Biochemist: The target is the autoinducer-2 modifying protein LsrG, from Enterobacteriaceae.

Target sequence: MHVTLVEINVHEDKIDEFIEVFRQNHLGSVQEEGNLRFDVLQDPEVNSRFYIYEAYKDEDAVAFHKTTPTTKPVSRNWNL

Starting antibody Fv, with the heavy chain (HC) and light chain (LC) each numbered sequentially: VH: QVQLQQSGPEDVKPGASVKISCKASGYSFSSSYTTTNWVKQSPGKGLEWLAHILLSGNTYYNPSLKSRATLTVDKSSSTVYLELRSLTSEDSSVYYCARIVYSGGNHRLAYWGQGTTVTVSS VL: DIVMTQTPSSLPVSLGDQASISCRSSQSLDEFLGFYFLEWYLQKPGQSPKLLIYKASTRASGVPDRFSGSGSGTDFTLKISRVEAEDLGIYYCFQGSNLPFTFGAGTKLELK

The predicted pose of the binder on its target:
Amino acid sequence: MHVTLVEINVHEDKIDEFIEVFRQNHLGSVQEEGNLRFDVLQDPEVNSRFYIYEAYKDEDAVAFHKTTPTTKPVSRNWNL
Amino acid sequence: QVQLQQSGPEDVKPGASVKISCKASGYSFSSSYTTTNWVKQSPGKGLEWLAHILLSGNTYYNPSLKSRATLTVDKSSSTVYLELRSLTSEDSSVYYCARIVYSGGNHRLAYWGQGTTVTVSS
Amino acid sequence: DIVMTQTPSSLPVSLGDQASISCRSSQSLDEFLGFYFLEWYLQKPGQSPKLLIYKASTRASGVPDRFSGSGSGTDFTLKISRVEAEDLGIYYCFQGSNLPFTFGAGTKLELK
């Protein structure tokens, strides 16, 4: 099982866009056979700070995830 | 004030294609990512979600469309298009576009087009 | 596909009554940011649907406080504390948590 936790700090002007982009990424990711979890979390005290909790069956499932169309919009710098 | 304006009614024969437009006015499709949804309403069947598209062009389709639909976006005109192919009488319905946008963290703004009637008749 | 079952299909009321509409999903809905994307819409004759409630319990802007939503997991409820004439129409629940997204079949709120 491969697990990652990623912290993302989002510029205030991009929070609504970030939420929708990562909602799309969540929806695509949870349909992948090798995906076990894809959670988007928001810090309750710092509304611009988010965490992505991901779990996959193995490294092949992670590699597959990285090739999907839903992951391409999320590879931008959100803190600009 | 945001308004979604859809293209006018379509009267077509079985096997044809239609392309329905949904244009936003009073709001620029700026760099913000917003999702446009398409919803079908047949008499007696209620509402069916069909598909959605981001301004990035990223799309998801209801499998019930059997790959007969294509969504596209024209950012310069703030217009989203739904193309439906290989139409049958079962496709005769009203088609809505809708946008749901989070603003200020806790609000959800929902904008719906007026609907486009598609009639498929032999 | 997740089936959203609304009950009742028709709800006759008198003005001023409390109304309650149930929506049950065939499986537990996925959460996003700790919320269910469970929504309630009202459609009046000849009009587009109008959003009333999102995230199961949050009222959309401009929606009167007589509307309230609740629920979690598989069981969701819309309540109207005192029905007014402008509340008549067809109510739909909608899940945006799991693809493909699905609507309930609708509940017609109508005068007795």
């Amino acid at each position: 099982m491969h697990v990652t936790l990623v912290e993302i700090n989002v510029h205030e002007d991009k929070i609504d866009e970030f939420i929708e982009v990562f909602r799309q990424n969540h929806l695509g990711s949870v349909q992948e056979e090798g995906n076990l979890r894809f959670d988007v979390l928001q810090d309750p005290e710092v509304n611009s700070r988010f965490y992505i909790y991901e779990a996959y069956k193995d490294e092949d499932a992670v590699a597959f995830h990285k090739t999907t169309p839903t992951t391409k919009p999320v590879s931008r710098n959100w803190n600009l | 004030q945001v308004q979604l304006q859809q293209s006018g009614p379509e009267d077509v024969k079985p096997g044809a294609s239609v392309k329905i437009s949904c244009k936003a006015s009073g709001y620029s499709f700026s760099s913000s990512y917003t999702t446009t949804n398409w919803v079908k309403q047949s008499p007696g069947k209620g509402l069916e979600w069909l598909a959605h598209i981001l301004l990035s062009g990223n799309t998801y389709y209801n499998p019930s469309l059997k790959s007969r639909a294509t969504l596209t976006v024209d950012k310069s005109s703030s217009t989203v298009y739904l193309e439906l192919r290989s139409l049958t009488s079962e496709d005769s319905s009203v088609y809505y576009c809708a946008r749901i946008v989070y603003s200020g963290g806790n609000h959800r703004l929902a904008y719906w087009g007026q609907g486009t009637t598609v009639t498929v008749s032999s | 596909d997740i089936v959203m079952t609304q009950t009742p299909s028709s709800l006759p009321v008198s003005l001023g009554d409390q109304a309650s509409i149930s929506c049950r999903s065939s499986q537990s809905l996925d959460e996003f940011l700790g919320f269910y994307f469970l929504e309630w819409y009202l459609q009046k004759p000849g009009q587009s649907p109008k959003l009333l409630i999102y995230k199961a319990s949050t009222r959309a802007s401009g929606v009167p406080d007589r509307f309230s939503g609740s629920g979690s997991g598989t069981d969701f409820t819309l309540k109207i504390s005192r029905v007014e004439a402008e509340d008549l129409g067809i109510y739909y629940c909608f899940q945006g948590s799991n693809l493909p997204f699905t609507f309930g079949a609708g509940t017609k709120l109508e005068l007795k």

Structural biologist: All structures and binding outcomes here come from computation, and none is measured.

Biochemist: The first step is LC F101I, in CDR-L3, where the phenylalanine rests against target L27. What happens?

Structural biologist: Predicted affinity falls, and the starting sequence remains the working design. The variant cannot be placed reliably on the target, so there are no new contacts to explain the drop.

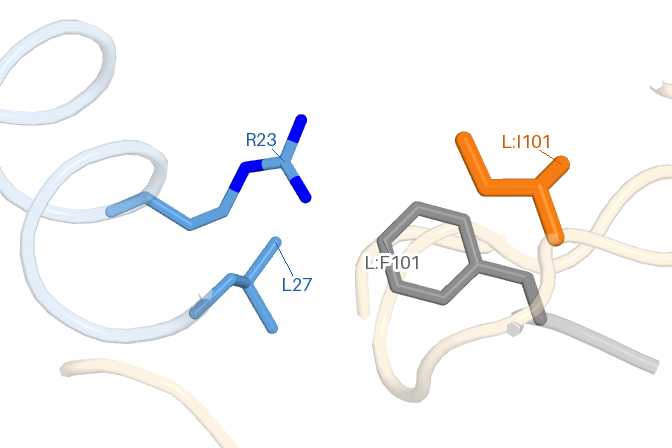
LC F101I near target R23 and L27, with the old side chain gray, the new one orange and target residues blue. These views use one predicted model apiece and draw its polar contacts as dashes; the description keeps to bonds found in a majority of the models.

Biochemist: What about HC H52F + LC E31D + LC N98G? HC H52 hydrogen-bonds to target Q24, while LC E31 and LC N98 only graze target H26 and L27, respectively.

Structural biologist: The combination is predicted to bind worse and is dropped. Its pose is too uncertain to interpret. Phenylalanine cannot make the histidine's hydrogen bond, which may matter, but no single substitution can be blamed.

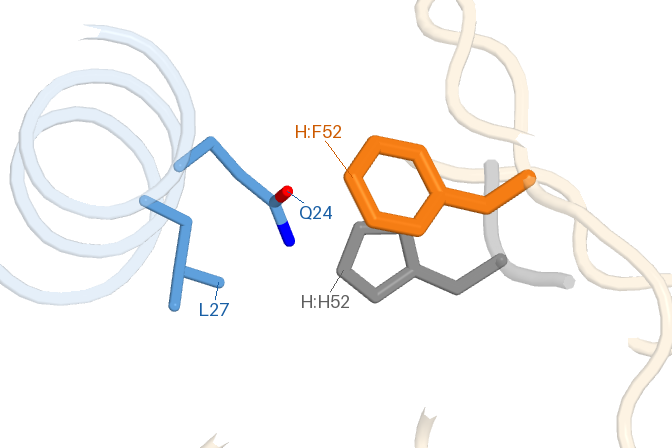
HC H52F with target Q24 and L27.

Biochemist: HC Y60, in CDR-H2, hydrogen-bonds to the backbone of target Q24 and leans on T70. How does HC Y60F fare?

Structural biologist: Predicted affinity is essentially unchanged, so we keep tyrosine. The phenylalanine lies against target G28, and LC L99 loses contact with target Q31. The hydroxyl's bond appears dispensable.

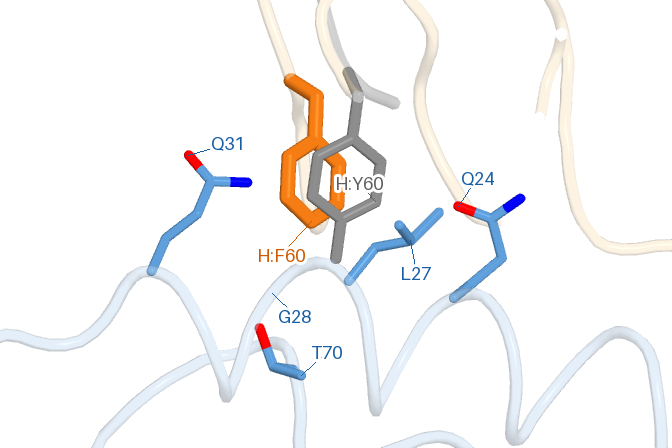
HC Y60F among target Q24, L27, G28, Q31 and T70.

Biochemist: In the same loop, HC N58 just brushes target P69 and T70. And HC N58S?

Structural biologist: The modelled interaction holds steady, and serine isn't adopted. It settles against target P69, while LC L99 again leaves target Q31. These small changes may offset each other.

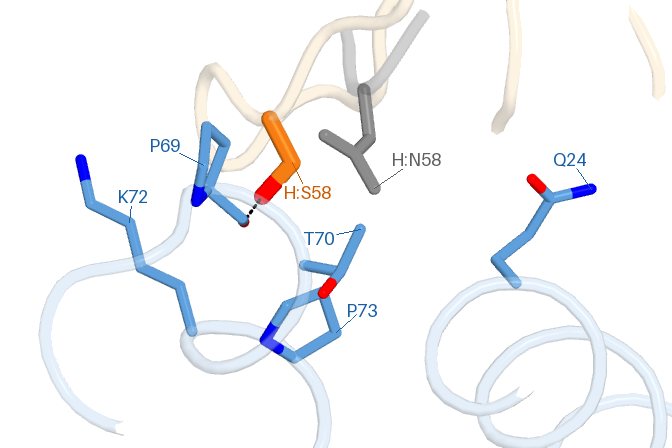
HC N58S beside target P69, T70 and neighboring residues.

Biochemist: HC Y102K replaces a CDR-H3 ring that touches target D16 and I19. Does the charge matter?

Structural biologist: It is predicted to bind about as well, and the working design stays. Lysine keeps the contact with target D16 but loses I19. Despite the opposite charges, no salt bridge appears, which could be why nothing is gained.

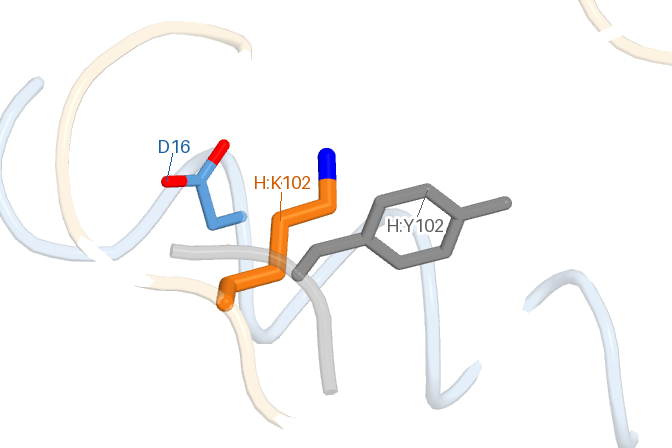
HC Y102K near target D16, with the old binder overlaid on the new pose.

Biochemist: HC N58H puts a ring where asparagine skims target P69 and T70. What follows?

Structural biologist: Predicted affinity stays level, so asparagine remains. Histidine presses against both residues, and the pose shifts. HC Y102 reaches target E17, HC N106 hydrogen-bonds to the backbone at target E12 and D13, and LC L99 loses target Q31. More contacts evidently needn't mean a better prediction.

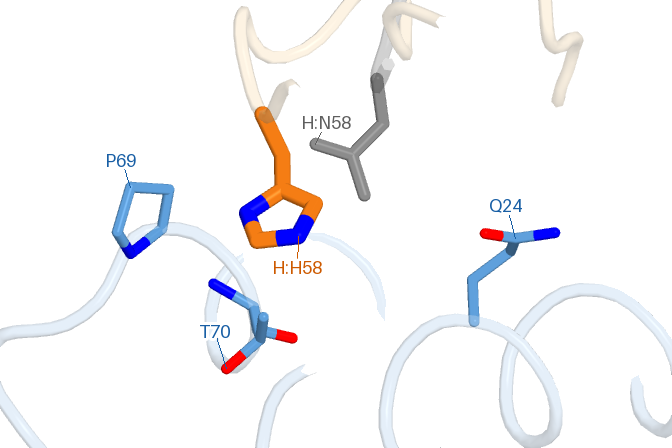
HC N58H with target Q24, P69 and T70.

Biochemist: Next is HC S31L + HC Y33I + HC S56G. HC Y33, in CDR-H1, lies against target E17 and V21, and the serines graze target E17 and P73, respectively.

Structural biologist: The modelled interaction is much the same, and the set isn't kept. Isoleucine holds target E17 but loses V21, leucine finds no consistent partner, and glycine stays marginally in touch with P73. This edge of the interface seems tolerant.

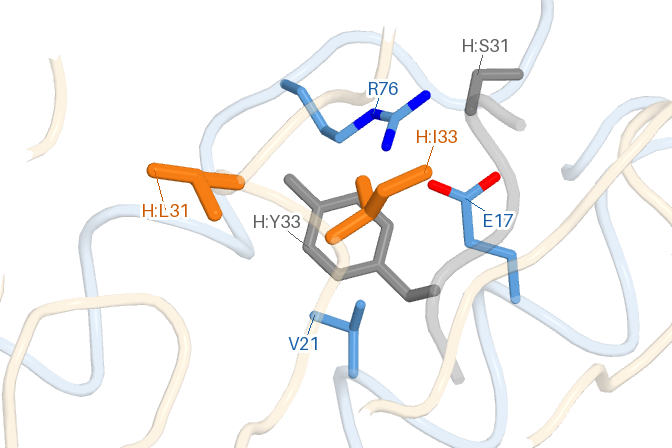
HC Y33I and HC S31L near target E17, V21 and R76.

Biochemist: LC F101G removes the side chain resting on target L27 altogether. What does that do?

Structural biologist: Predicted affinity hardly moves, and phenylalanine stays. Glycine makes no lasting contact, and the pose shifts. HC S56 meets target P73, HC Y102 and the HC G105 backbone engage target E17, and LC L99 loses target Q31. That rearrangement may compensate, but the contacts don't explain why glycine is tolerated when isoleucine isn't.

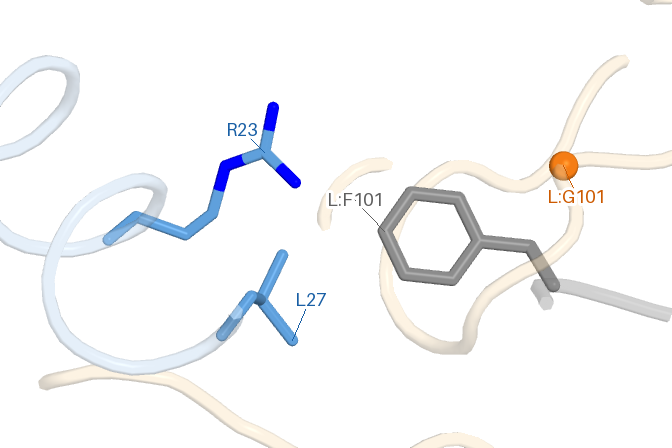
LC F101G with target R23 and L27.

Biochemist: Consider HC Y60F + LC F37L + LC G96S. HC Y60 contacts target Q24 and T70, LC F37 lies against target R23, and the LC G96 backbone hydrogen-bonds to that arginine.

Structural biologist: There's no clear change in predicted affinity, so none carries forward. Phenylalanine meets target Q31, leucine keeps R23, and serine only grazes it. HC S56 gains target P73 and HC N58 bonds to target T70, while HC H52 loses target Q24 and LC L99 loses target L27. Gains and losses plausibly cancel.

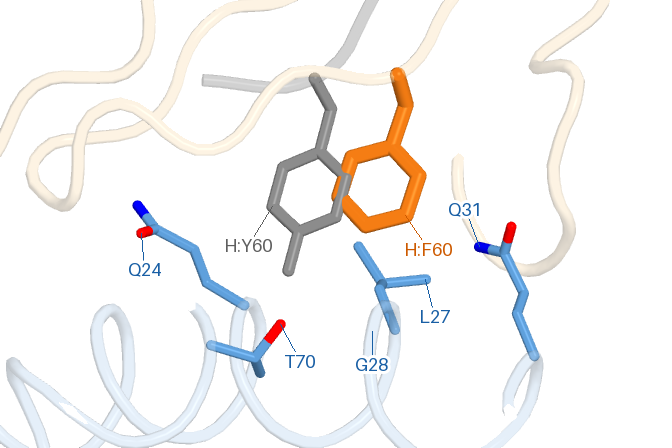
HC Y60F among target Q24, L27, G28, Q31 and T70.

Biochemist: In CDR-L1, LC L33 nestles against target I19, V40, L41 and F50, with a backbone-to-backbone hydrogen bond to V40. How does LC L33M do?

Structural biologist: Predicted affinity rises, and this becomes the working design. Methionine keeps target I19, V40 and F50, trades L41 for Q42, and lacks the backbone bond. Its flexible, unbranched chain probably fits this largely hydrophobic patch between helix and strands more comfortably.

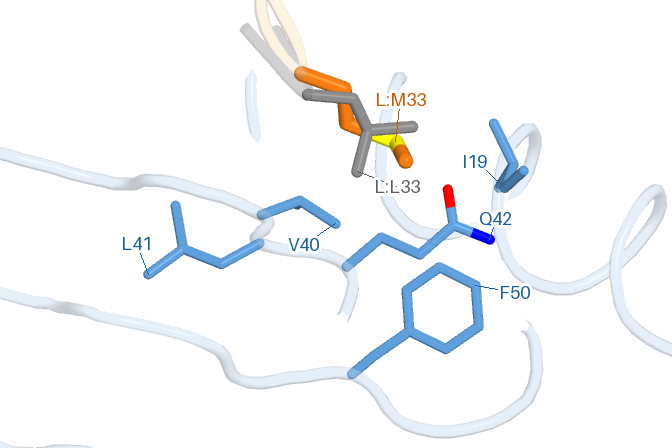
LC L33M with target I19, V40, L41, Q42 and F50.

Biochemist: Then LC M33Y, replacing that methionine against target I19, V40, Q42 and F50?

Structural biologist: The modelled interaction gets much weaker, so methionine stays. Tyrosine merely brushes target V40 and L41, and the pose shifts. New hydrogen bonds from HC Y60 and HC G105 to the backbone of target G28 and E17 don't make up for it. The rigid ring is probably too bulky for a spot that accepts leucine and methionine.

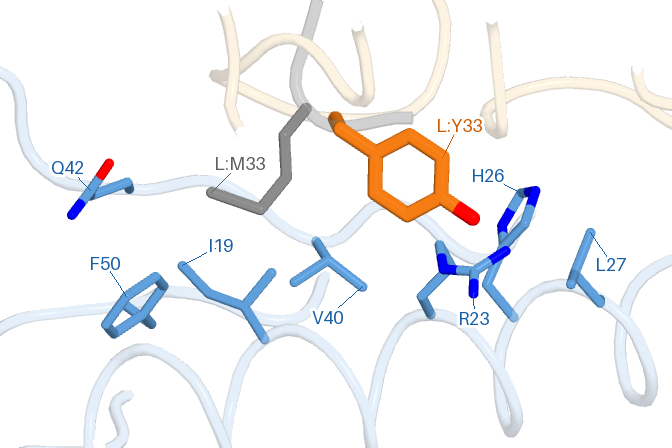
LC M33Y with target I19, V40, Q42, F50 and nearby helix residues.

Biochemist: LC D30, in the same loop, has only glancing contact with target H26 and V30. What about LC D30Y?

Structural biologist: It is predicted to bind better and joins the working design. Tyrosine lies against target H26 and hydrogen-bonds to D39, while HC Y33 gains target E20. The longer side chain likely spans a gap aspartate couldn't, and removing a negative charge near target D39 may help.

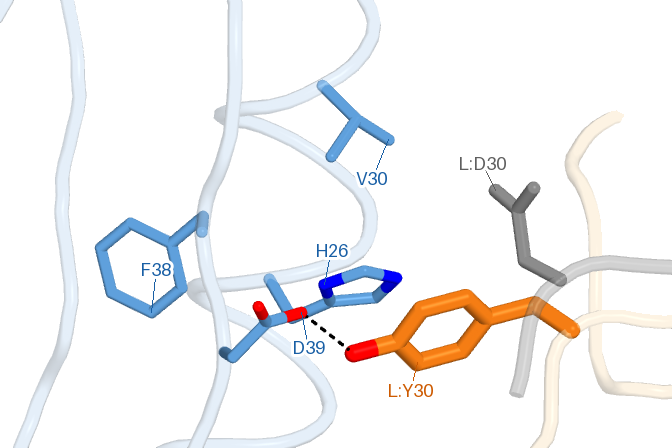
LC D30Y with target H26, V30, F38 and D39.

Biochemist: By now HC Y60 only grazes target Q31. What does HC Y60R do?

Structural biologist: Predicted affinity is about the same, and the working design is unchanged. Arginine hydrogen-bonds to target Q24, including its backbone, but HC H52 loses its own bond to that residue. One partner seems simply to replace another.

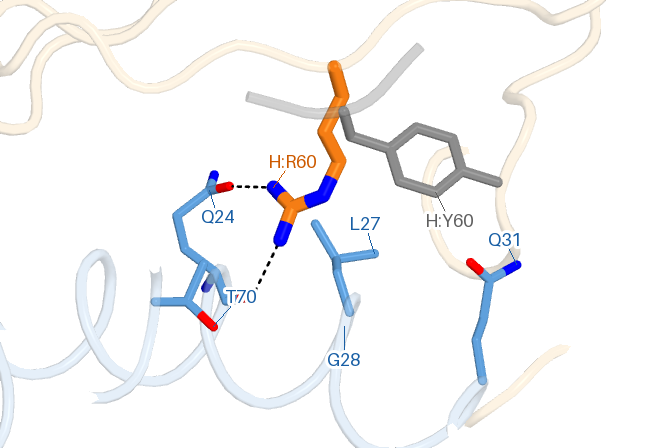
HC Y60R among target Q24, L27, G28, Q31 and T70.

Biochemist: And HC Y33I + HC Y60R + HC G105K? HC Y33 touches target E17, E20 and V21, while HC Y60 skims target Q31 and HC G105 skims target D16.

Structural biologist: The modelled interaction gets stronger, and all three carry forward. Isoleucine keeps target E17 and E20, arginine again takes over target Q24 from HC H52, and lysine only grazes target D16. Added positive charge may suit this acidic helix. Still, arginine alone was neutral and the other two are never isolated, so the credit belongs to the combination.

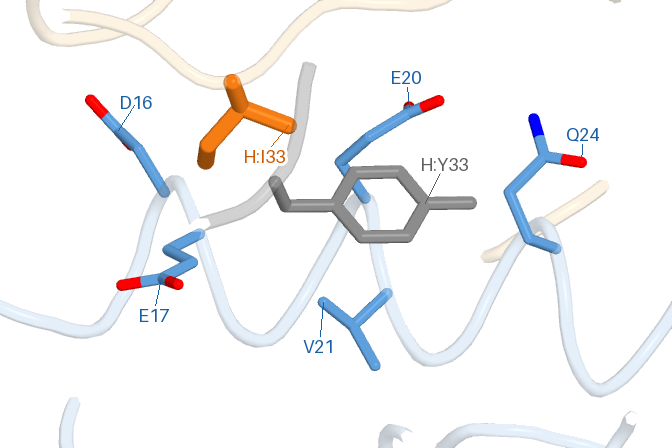
HC Y33I near target D16, E17, E20, V21 and Q24.

Biochemist: LC F37D puts an acid where a CDR-L1 ring lies against target R23. What's the result?

Structural biologist: It is predicted to bind about equally well, so phenylalanine stays. Aspartate forms a salt bridge with target R23, the HC G104 backbone bonds to target D16, and LC Y30 engages target V30. However, LC Y30 loses its hydrogen bonds to target F38 and D39, and HC N58 loses one to target P69. Those losses may cancel the bridge.

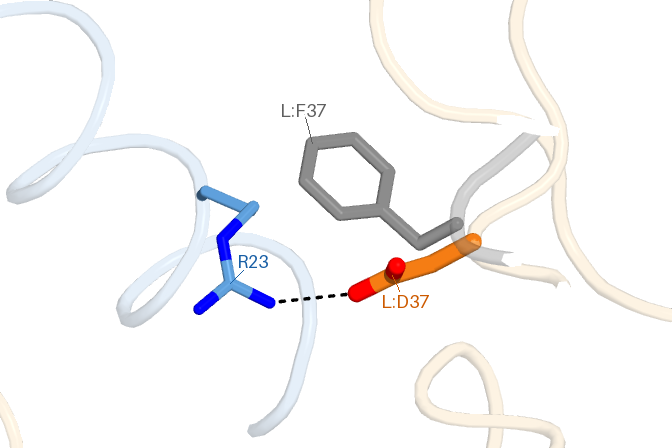
LC F37D beside target R23.

Biochemist: Which design comes out best overall?

Structural biologist: The one carrying LC L33M + LC D30Y + HC Y33I + HC Y60R + HC G105K. It is predicted to bind far better than the start, though its modelled interface is only moderately certain.

Final sequence: VH: QVQLQQSGPEDVKPGASVKISCKASGYSFSSSITTTNWVKQSPGKGLEWLAHILLSGNTRYNPSLKSRATLTVDKSSSTVYLELRSLTSEDSSVYYCARIVYSGKNHRLAYWGQGTTVTVSS VL: DIVMTQTPSSLPVSLGDQASISCRSSQSLYEFMGFYFLEWYLQKPGQSPKLLIYKASTRASGVPDRFSGSGSGTDFTLKISRVEAEDLGIYYCFQGSNLPFTFGAGTKLELK

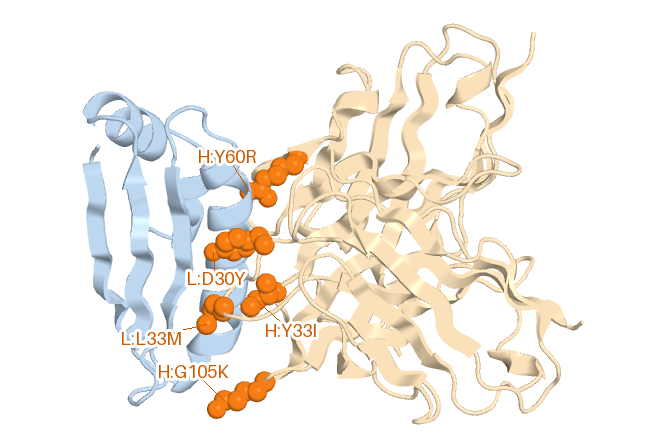
The final complex, with the target pale blue, the binder pale orange and side chains that differ from the start as orange spheres.

Biochemist: So what does this target want from a binder?

Structural biologist: The predictions favor a CDR-L1 fitted between the target's helix and strands. That means flexible, hydrophobic methionine at LC 33 against target I19, V40, Q42 and F50, and tyrosine at LC 30, covering target H26 and hydrogen-bonding to D39 and the F38 backbone. LC F32 sits on target F22, R23, H26 and V40, though it is never varied.

Along the helix, the best model has LC F37 and the LC G96 backbone at target R23, and hydrophobic LC L99 and LC F101 on target L27. HC R60 hydrogen-bonds to target Q24 and HC I33 covers target E17 and E20, but these two are favored only as a set with HC K105.

The predictions argue against tyrosine at LC 33, isoleucine at LC 101, and HC H52F + LC E31D + LC N98G together. They also give little reward for a new salt bridge or hydrogen bond that costs existing contacts.